Side-chain changes in a minibinder against an Oceanospirillaceae cytochrome c

Target, cytochrome c from an Oceanospirillaceae bacterium (possibly one domain of it): MMIHTIKHTMALTLMLLGLASAASVSAHDGASGVVKTRKDAMADMADAMKAMAKVVKGKTAYAPQLFIDNGTTIVGHSAMLVDLFPAGSKQGKSEAKQLIWQQWDDFVTLAQRTETAAQGLVDMAQQGSELRPLKKQFAKLGGSCKACHQDYRQKK

Starting binder, 88 residues: MSKEKEEKREQFRKAAFNIMVKVKPENKEDRNFFVAGMVEVLQRIRQGEDSKPAIEAFIAVLEIYKPSLDEKNKKLIEELIKVLKEIL

Co-folded model of the target and the binder:
Amino acid sequence: MMIHTIKHTMALTLMLLGLASAASVSAHDGASGVVKTRKDAMADMADAMKAMAKVVKGKTAYAPQLFIDNGTTIVGHSAMLVDLFPAGSKQGKSEAKQLIWQQWDDFVTLAQRTETAAQGLVDMAQQGSELRPLKKQFAKLGGSCKACHQDYRQKK
Amino acid sequence: MSKEKEEKREQFRKAAFNIMVKVKPENKEDRNFFVAGMVEVLQRIRQGEDSKPAIEAFIAVLEIYKPSLDEKNKKLIEELIKVLKEIL
Repeated sequence: MMIHTIKHTMALTLMLLGLASAASVSAHDGASGVVKTRKDAMADMADAMKAMAKVVKGKTAYAPQLFIDNGTTIVGHSAMLVDLFPAGSKQGKSEAKQLIWQQWDDFVTLAQRTETAAQGLVDMAQQGSELRPLKKQFAKLGGSCKACHQDYRQKK
Repeated sequence: MSKEKEEKREQFRKAAFNIMVKVKPENKEDRNFFVAGMVEVLQRIRQGEDSKPAIEAFIAVLEIYKPSLDEKNKKLIEELIKVLKEIL
């Protein structure tokens, strides 16, 4: 408990330093702000998946903290995911299909599946799971990402 | 999940979303650390665990940082702090 609390306090301190950097930039409102934010969220989740995939493939040594950190990134963005797609927010070169808003309940369900799968992965890593069971949960998470992209992402 | 807990979770999530969209941390590491803090708070709300030390630490850091922000961003941080205090 106390060691985990100290880690989270240190992470929050570093987050505040990042907010200080962002505070020198003009605040963004409306649809263009949300489109930028969801693009960044998708990139952050993709990078998190790549980092974990390297461990699963044996290219990087297993450390449970890697799965905790990267899985938590996906949990956090997935929890806000539906808010990142307000109606009328498809713009320009956005990879989002209009089908998202036509099949909104399905999109919401897939976002919830992703959050739940990522949370399951974090929980296993926090409990000291070995890599083999984590690989099964990672595949479940990857499947939920693939399901959403197959239905709702335009190829570029 | 009780209706009260769900309302608190939604209130906090909305305040955190406003920070992500309007203050918008510049780099991936900062965004990842902010969402990690958000997830920690949301998990403790849902699980009914002792979230007070983590929430108090988050508030303390936000209060230290707040004076360096412009007025719009300061107000957004104040709203997040208010939500965190209501959860305590």

The site was mostly helical. The binder's first two helices lay against the target's stretch from Thr72 to Leu84, which offered nonpolar surface around Gly76 and Met80, with the acidic Asp40, Asp44, Asp47, Asp83 and Glu115 nearby. The third helix met the target's N-terminal region. All structures and binding outcomes here were computed, not measured. Each variant was built on, and compared with, the best design so far, called the parent.

With F17L+K24P+D30T, predicted affinity fell. The variant could not be placed reliably, so its contacts were unknown. In the parent, Phe17 on the first helix had covered the target's Met80, Asp83 and Leu84, loop residue Lys24 had grazed the target, and Asp30 had rested against the target's Gly18. No single change could be blamed.

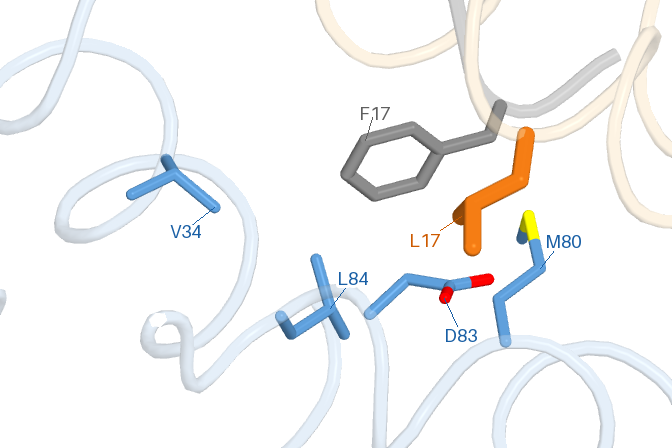
F17L overlaid on the parent's pose near target Met80, Asp83 and Leu84, with the old side chain gray, the new one orange and target residues blue. Only one of the repeated predictions is pictured each time, with dashes for its possible hydrogen bonds; the text follows the consensus of the predictions, so the two can differ.

R13L+E26S+N32E was predicted to weaken binding, and its placement was uncertain. The binder's Arg13 had formed a salt bridge with target Asp83 and a hydrogen bond to the Ala79 backbone, neither of which a leucine side chain can make. That loss may have mattered, though the binder's Glu26 and Asn32 had also touched the target, at Val25 and Thr73.

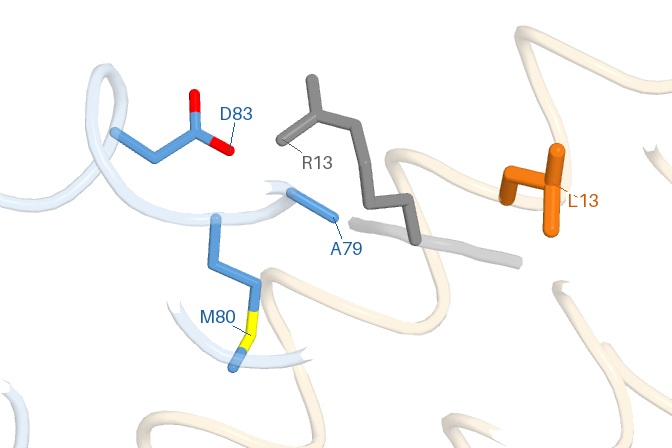
R13L overlaid on the parent's pose, with target Ala79, Met80 and Asp83.

Computed binding went down for F17L+E40Q, again without a dependable model of the complex. Besides shrinking binder residue 17, the pair removed the charge from second-helix Glu40, which had hydrogen-bonded to target His8. Glutamine can still form hydrogen bonds, so the cause remained unclear.

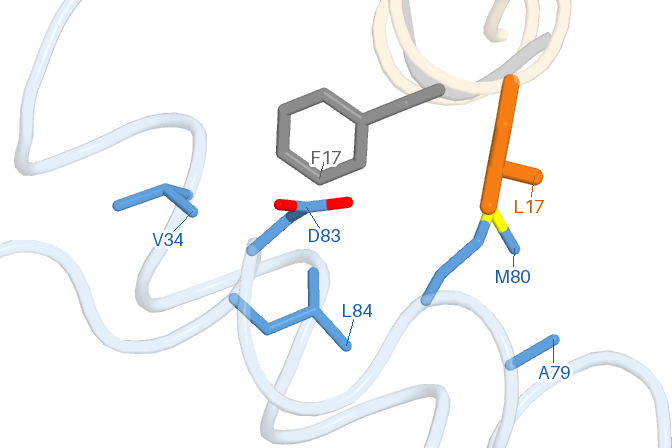
F17L overlaid on the parent's pose, with target Val34, Met80, Asp83 and Leu84.

R13Q+A36E+V39P made the modelled interface deteriorate sharply, leaving no trustworthy pose. The binder's Val39 had sat against target Thr72 and Val75, with Ala36 just reaching Thr72. Proline probably disturbed the second helix there, while glutamate put a charge near that patch and Gln13 could not keep the salt bridge to target Asp83.

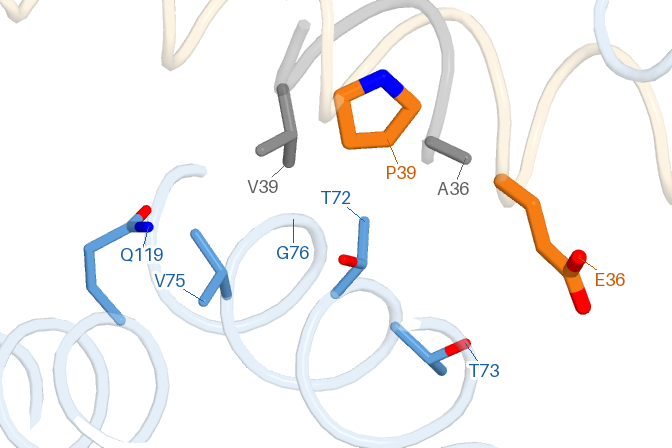
V39P and A36E overlaid on the parent's pose, with target Thr72, Thr73 and Val75.

F17L+Q47R raised predicted affinity and became the parent. Binder Leu17 met the same target residues as the phenylalanine had. On the second helix, Gln47 had lacked a lasting contact, whereas Arg47 formed a salt bridge with target Asp123. The binder also moved, and its Tyr65 left target Leu16. Since F17L had appeared in two poorer variants, the new charge pair was the likelier source of the gain, although it was not tested alone.

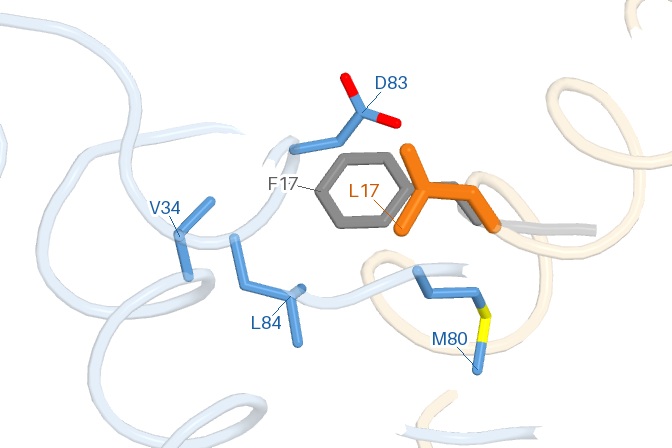
F17L beside target Val34, Met80, Asp83 and Leu84.

L17V+R31K+R47T was expected to reduce affinity greatly, and no reliable pose emerged. Threonine could not maintain the salt bridge to target Asp123, and valine offered less reach toward target Met80 and Leu84. Lysine kept the charge of binder Arg31, which had lain against target Asp40 and paired with Asp44, but changed its geometry. Any of these could have contributed.

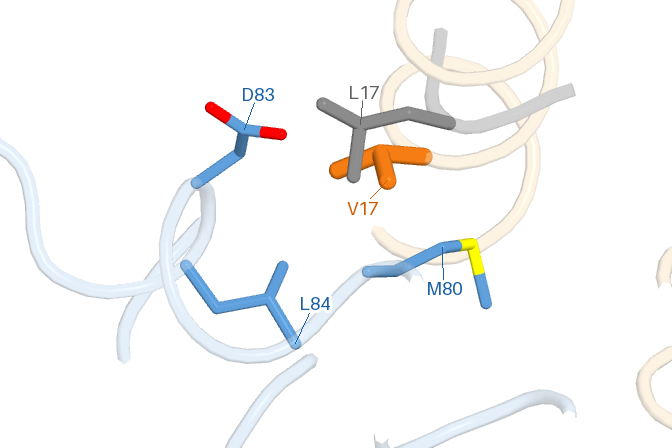
L17V overlaid on the parent's pose, with target Met80, Asp83 and Leu84.

Computed binding dropped steeply with L17G+M20F+R31M, whose position on the target was unresolved. The binder's Leu17 and Met20 had both contacted target Met80. Glycine removed one side chain and tends to loosen helices, while phenylalanine made the other bulkier and stiffer. Met31 also lacked the charge to pair with target Asp44.

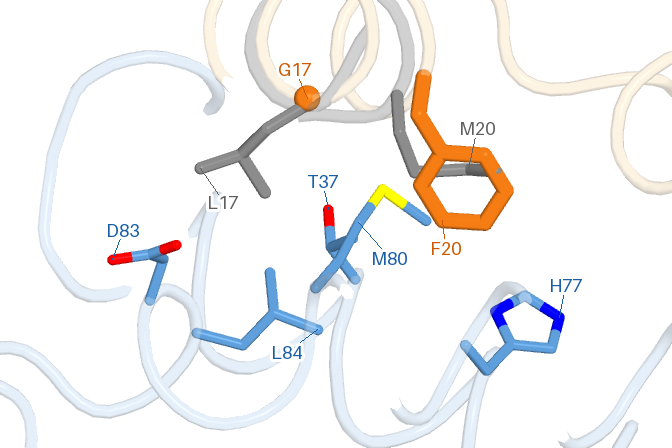
M20F and L17G overlaid on the parent's pose, with target Thr37, His77, Met80 and Leu84.

For K24Y+R47E, the modelled interface deteriorated and the pose was in doubt. The binder's Lys24 had leaned on target Lys36, and how a tyrosine would sit there was unknown. Glu47 reversed the charge that had paired with target Asp123, plausibly turning attraction into repulsion.

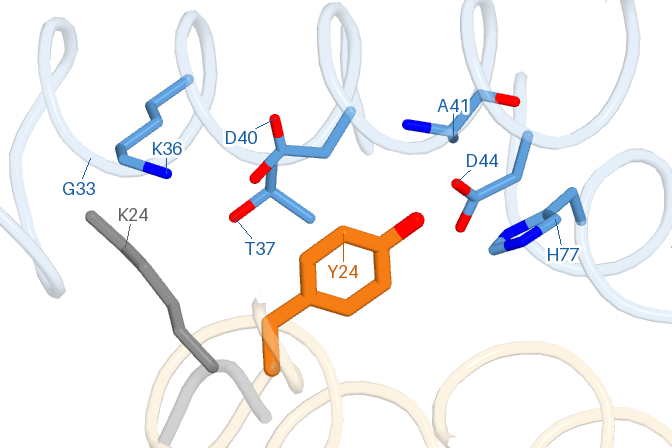
K24Y overlaid on the parent's pose, with target Lys36, Thr37 and Asp40.

K14Y+K72T was predicted to weaken binding substantially, with no dependable placement. Neither binder lysine, on the first and fourth helices, had held a persistent target contact in the parent, so the contacts did not explain the loss.

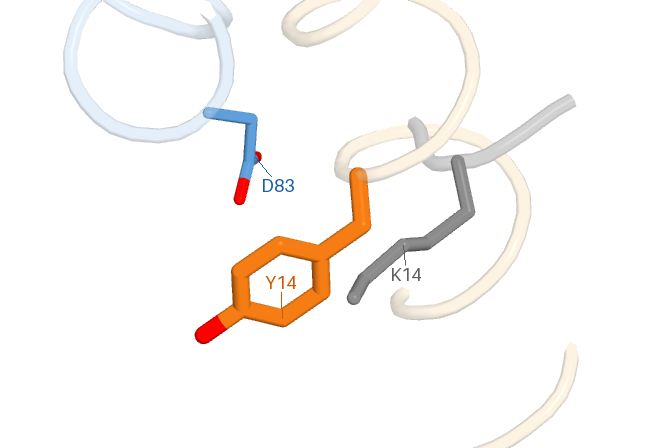
K14Y overlaid on the parent's pose, with target Asp83.

R13H+K24D improved the modelled interface and was carried forward. Binder His13 gave up the arginine's salt bridge and backbone hydrogen bond, but lay against target Met80 and hydrogen-bonded to Asp83. In the loop, Asp24 formed a salt bridge with target Lys36, where two lysines had faced each other, and gained a backbone hydrogen bond to target His28. These gains apparently outweighed its closeness to the target's similarly charged Asp40, but the two changes could not be separated.

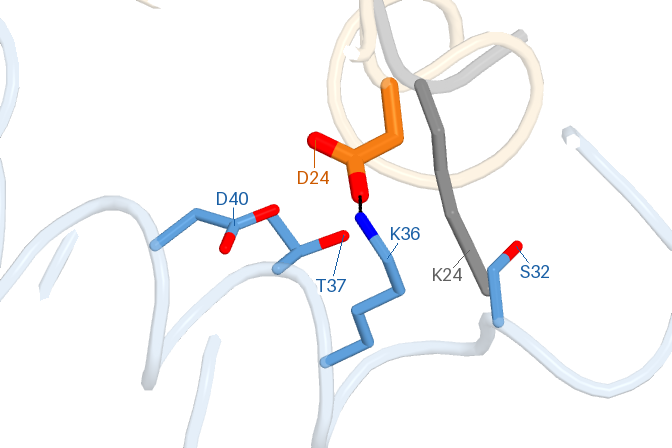
K24D, with the old binder overlaid on the new pose, near target Lys36, Thr37 and Asp40.

Predicted affinity rose with E29K+L42K+K72E, which became the next parent. None of the new side chains held a steady target contact, and binder position 29 lost its contact with target Leu19. Elsewhere, the binder's Asp24 settled against target Lys36 and its Val35 left target Thr73. These small differences offered no clear explanation.

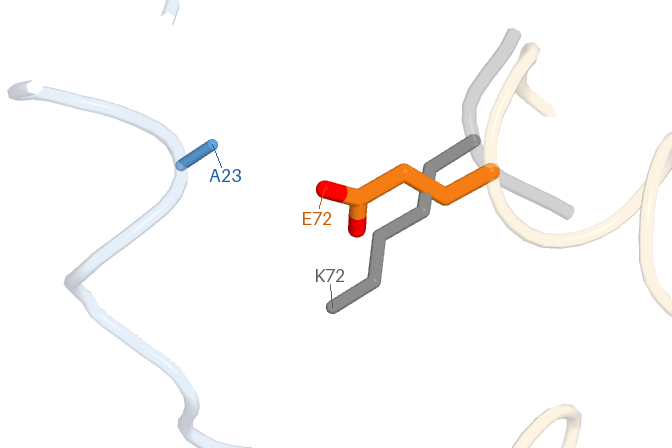
K72E, with the old binder overlaid on the new pose, near target Ala23.

R47K+E72L was expected to reduce affinity. The binder's Arg47 had paired with target Asp123 and hydrogen-bonded to Gln126, and Lys47 kept neither interaction. Binder residue 72 stayed away from the target in both forms. This suggested that positive charge alone was insufficient at 47, where arginine's longer, forked side chain could reach both partners.

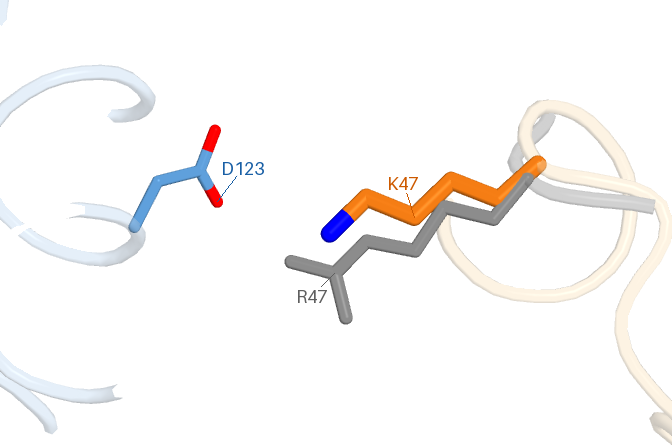
R47K, with the old binder overlaid on the new pose, near target Asp123.

With Q43V+P53G+D70N, computed binding went far down. The binder's Gln43 lost a marginal contact with target Gln119, while its positions 53 and 70 had no lasting contact before or after. The binder repositioned and its Arg46 even gained a salt bridge with target Glu115, so contacts did not account for the drop. Glycine may have destabilized the third helix.

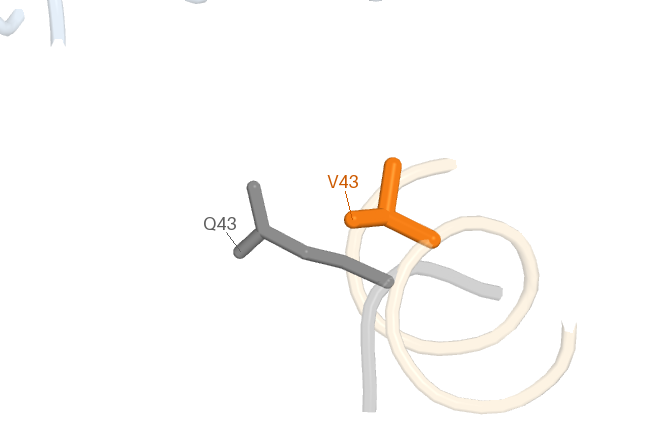
Q43V, with the old binder overlaid on the new pose and no target residue close enough to draw.

V35I+M38F+Q43V was predicted to strengthen binding and replaced the parent. On the second helix, Ile35 kept the valine's contacts with target Gly76 and His77 and extended to Thr73. Binder Phe38 took over the methionine's place against target Gly76 and Met80, while Val43 only brushed target Gln119. Glycine leaves room on a helix surface, which the larger side chains may have filled better. The binder also shifted, bringing its Lys42 against target Ala79 and both Lys42 and Arg46 into salt bridges with target Glu115. No one change could take the credit, but Q43V was evidently tolerable here.

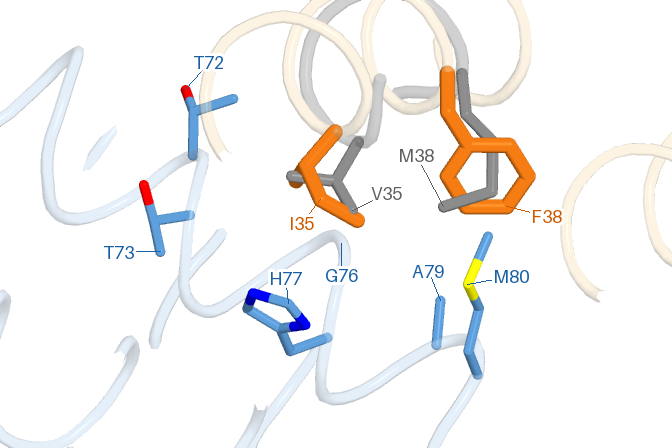
V35I and M38F, with the old binder overlaid on the new pose, near target Thr73, Gly76, His77 and Met80.

N32L+R46E left predicted affinity about level, and the parent was kept. Binder Leu32 made fuller contact with target Asp44 and Thr73 than the asparagine had. Glu46 lost the salt bridge and put a negative charge beside target Glu115. The effects may have cancelled, or both may have been small.

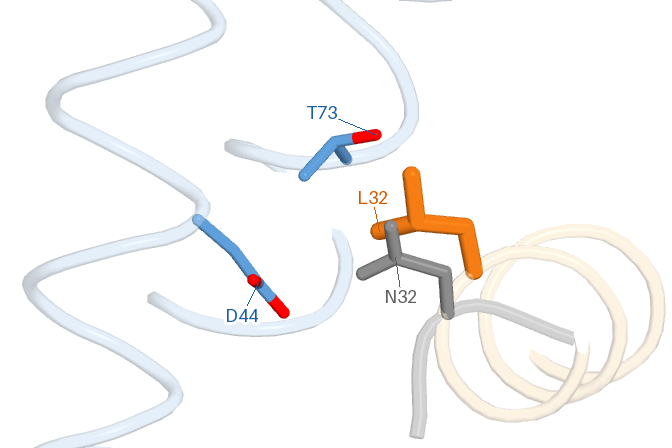
N32L beside target Asp44 and Thr73.

Computed binding was essentially unchanged by A16M+D70N, which was not adopted. Like the alanine, binder Met16 only skimmed target Met80, and loop residue 70 still had no stable contact. The binder's Phe38 additionally reached target Ala79, without evident benefit.

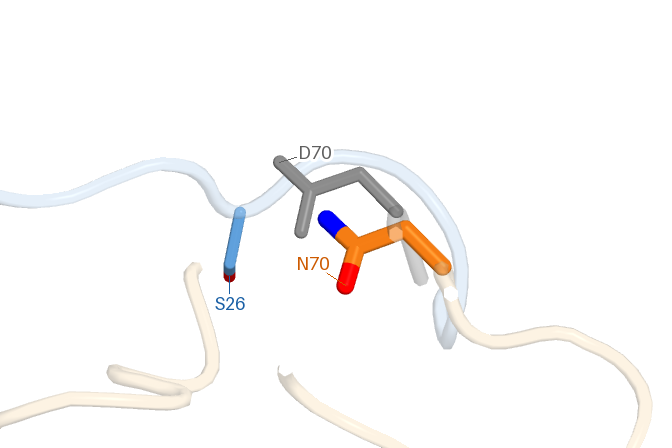
D70N near target Ser26.

The best design was therefore the V35I+M38F+Q43V variant, which also carried F17L, Q47R, R13H, K24D, E29K, L42K and K72E. Its predicted affinity was far above that of the starting binder, and its interface was modelled with confidence.

Final binder: MSKEKEEKREQFHKAALNIMVKVDPENKKDRNFFIAGFVEVKVRIRRGEDSKPAIEAFIAVLEIYKPSLDEENKKLIEELIKVLKEIL

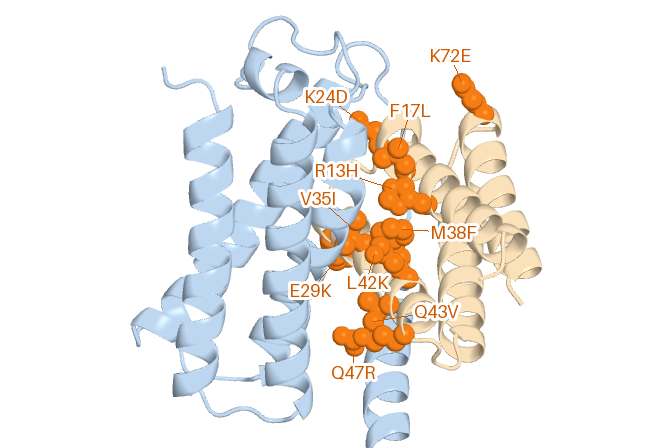
The final complex, with the target pale blue, the binder pale orange and side chains that differ from the start as orange spheres.

The predictions favored a nonpolar center, with binder Leu17, Met20 and Phe38 around target Met80, and Ile35 and Val39 along target Thr72 to His77. Beside it, binder position 13 needed a likely partner for target Asp83, a role histidine filled. Around the rim they favored complementary charges: binder Lys28 and Arg31 toward target Asp47 and Asp44, Asp24 toward target Lys36, Lys42 and perhaps Arg46 toward target Glu115, and arginine in particular at 47 toward target Asp123. They argued against glycine or proline substitutions within the binder's helices, side chains smaller than leucine at 17, and replacing Arg31 or Arg47. Because every variant combined changes, these preferences remained inferences.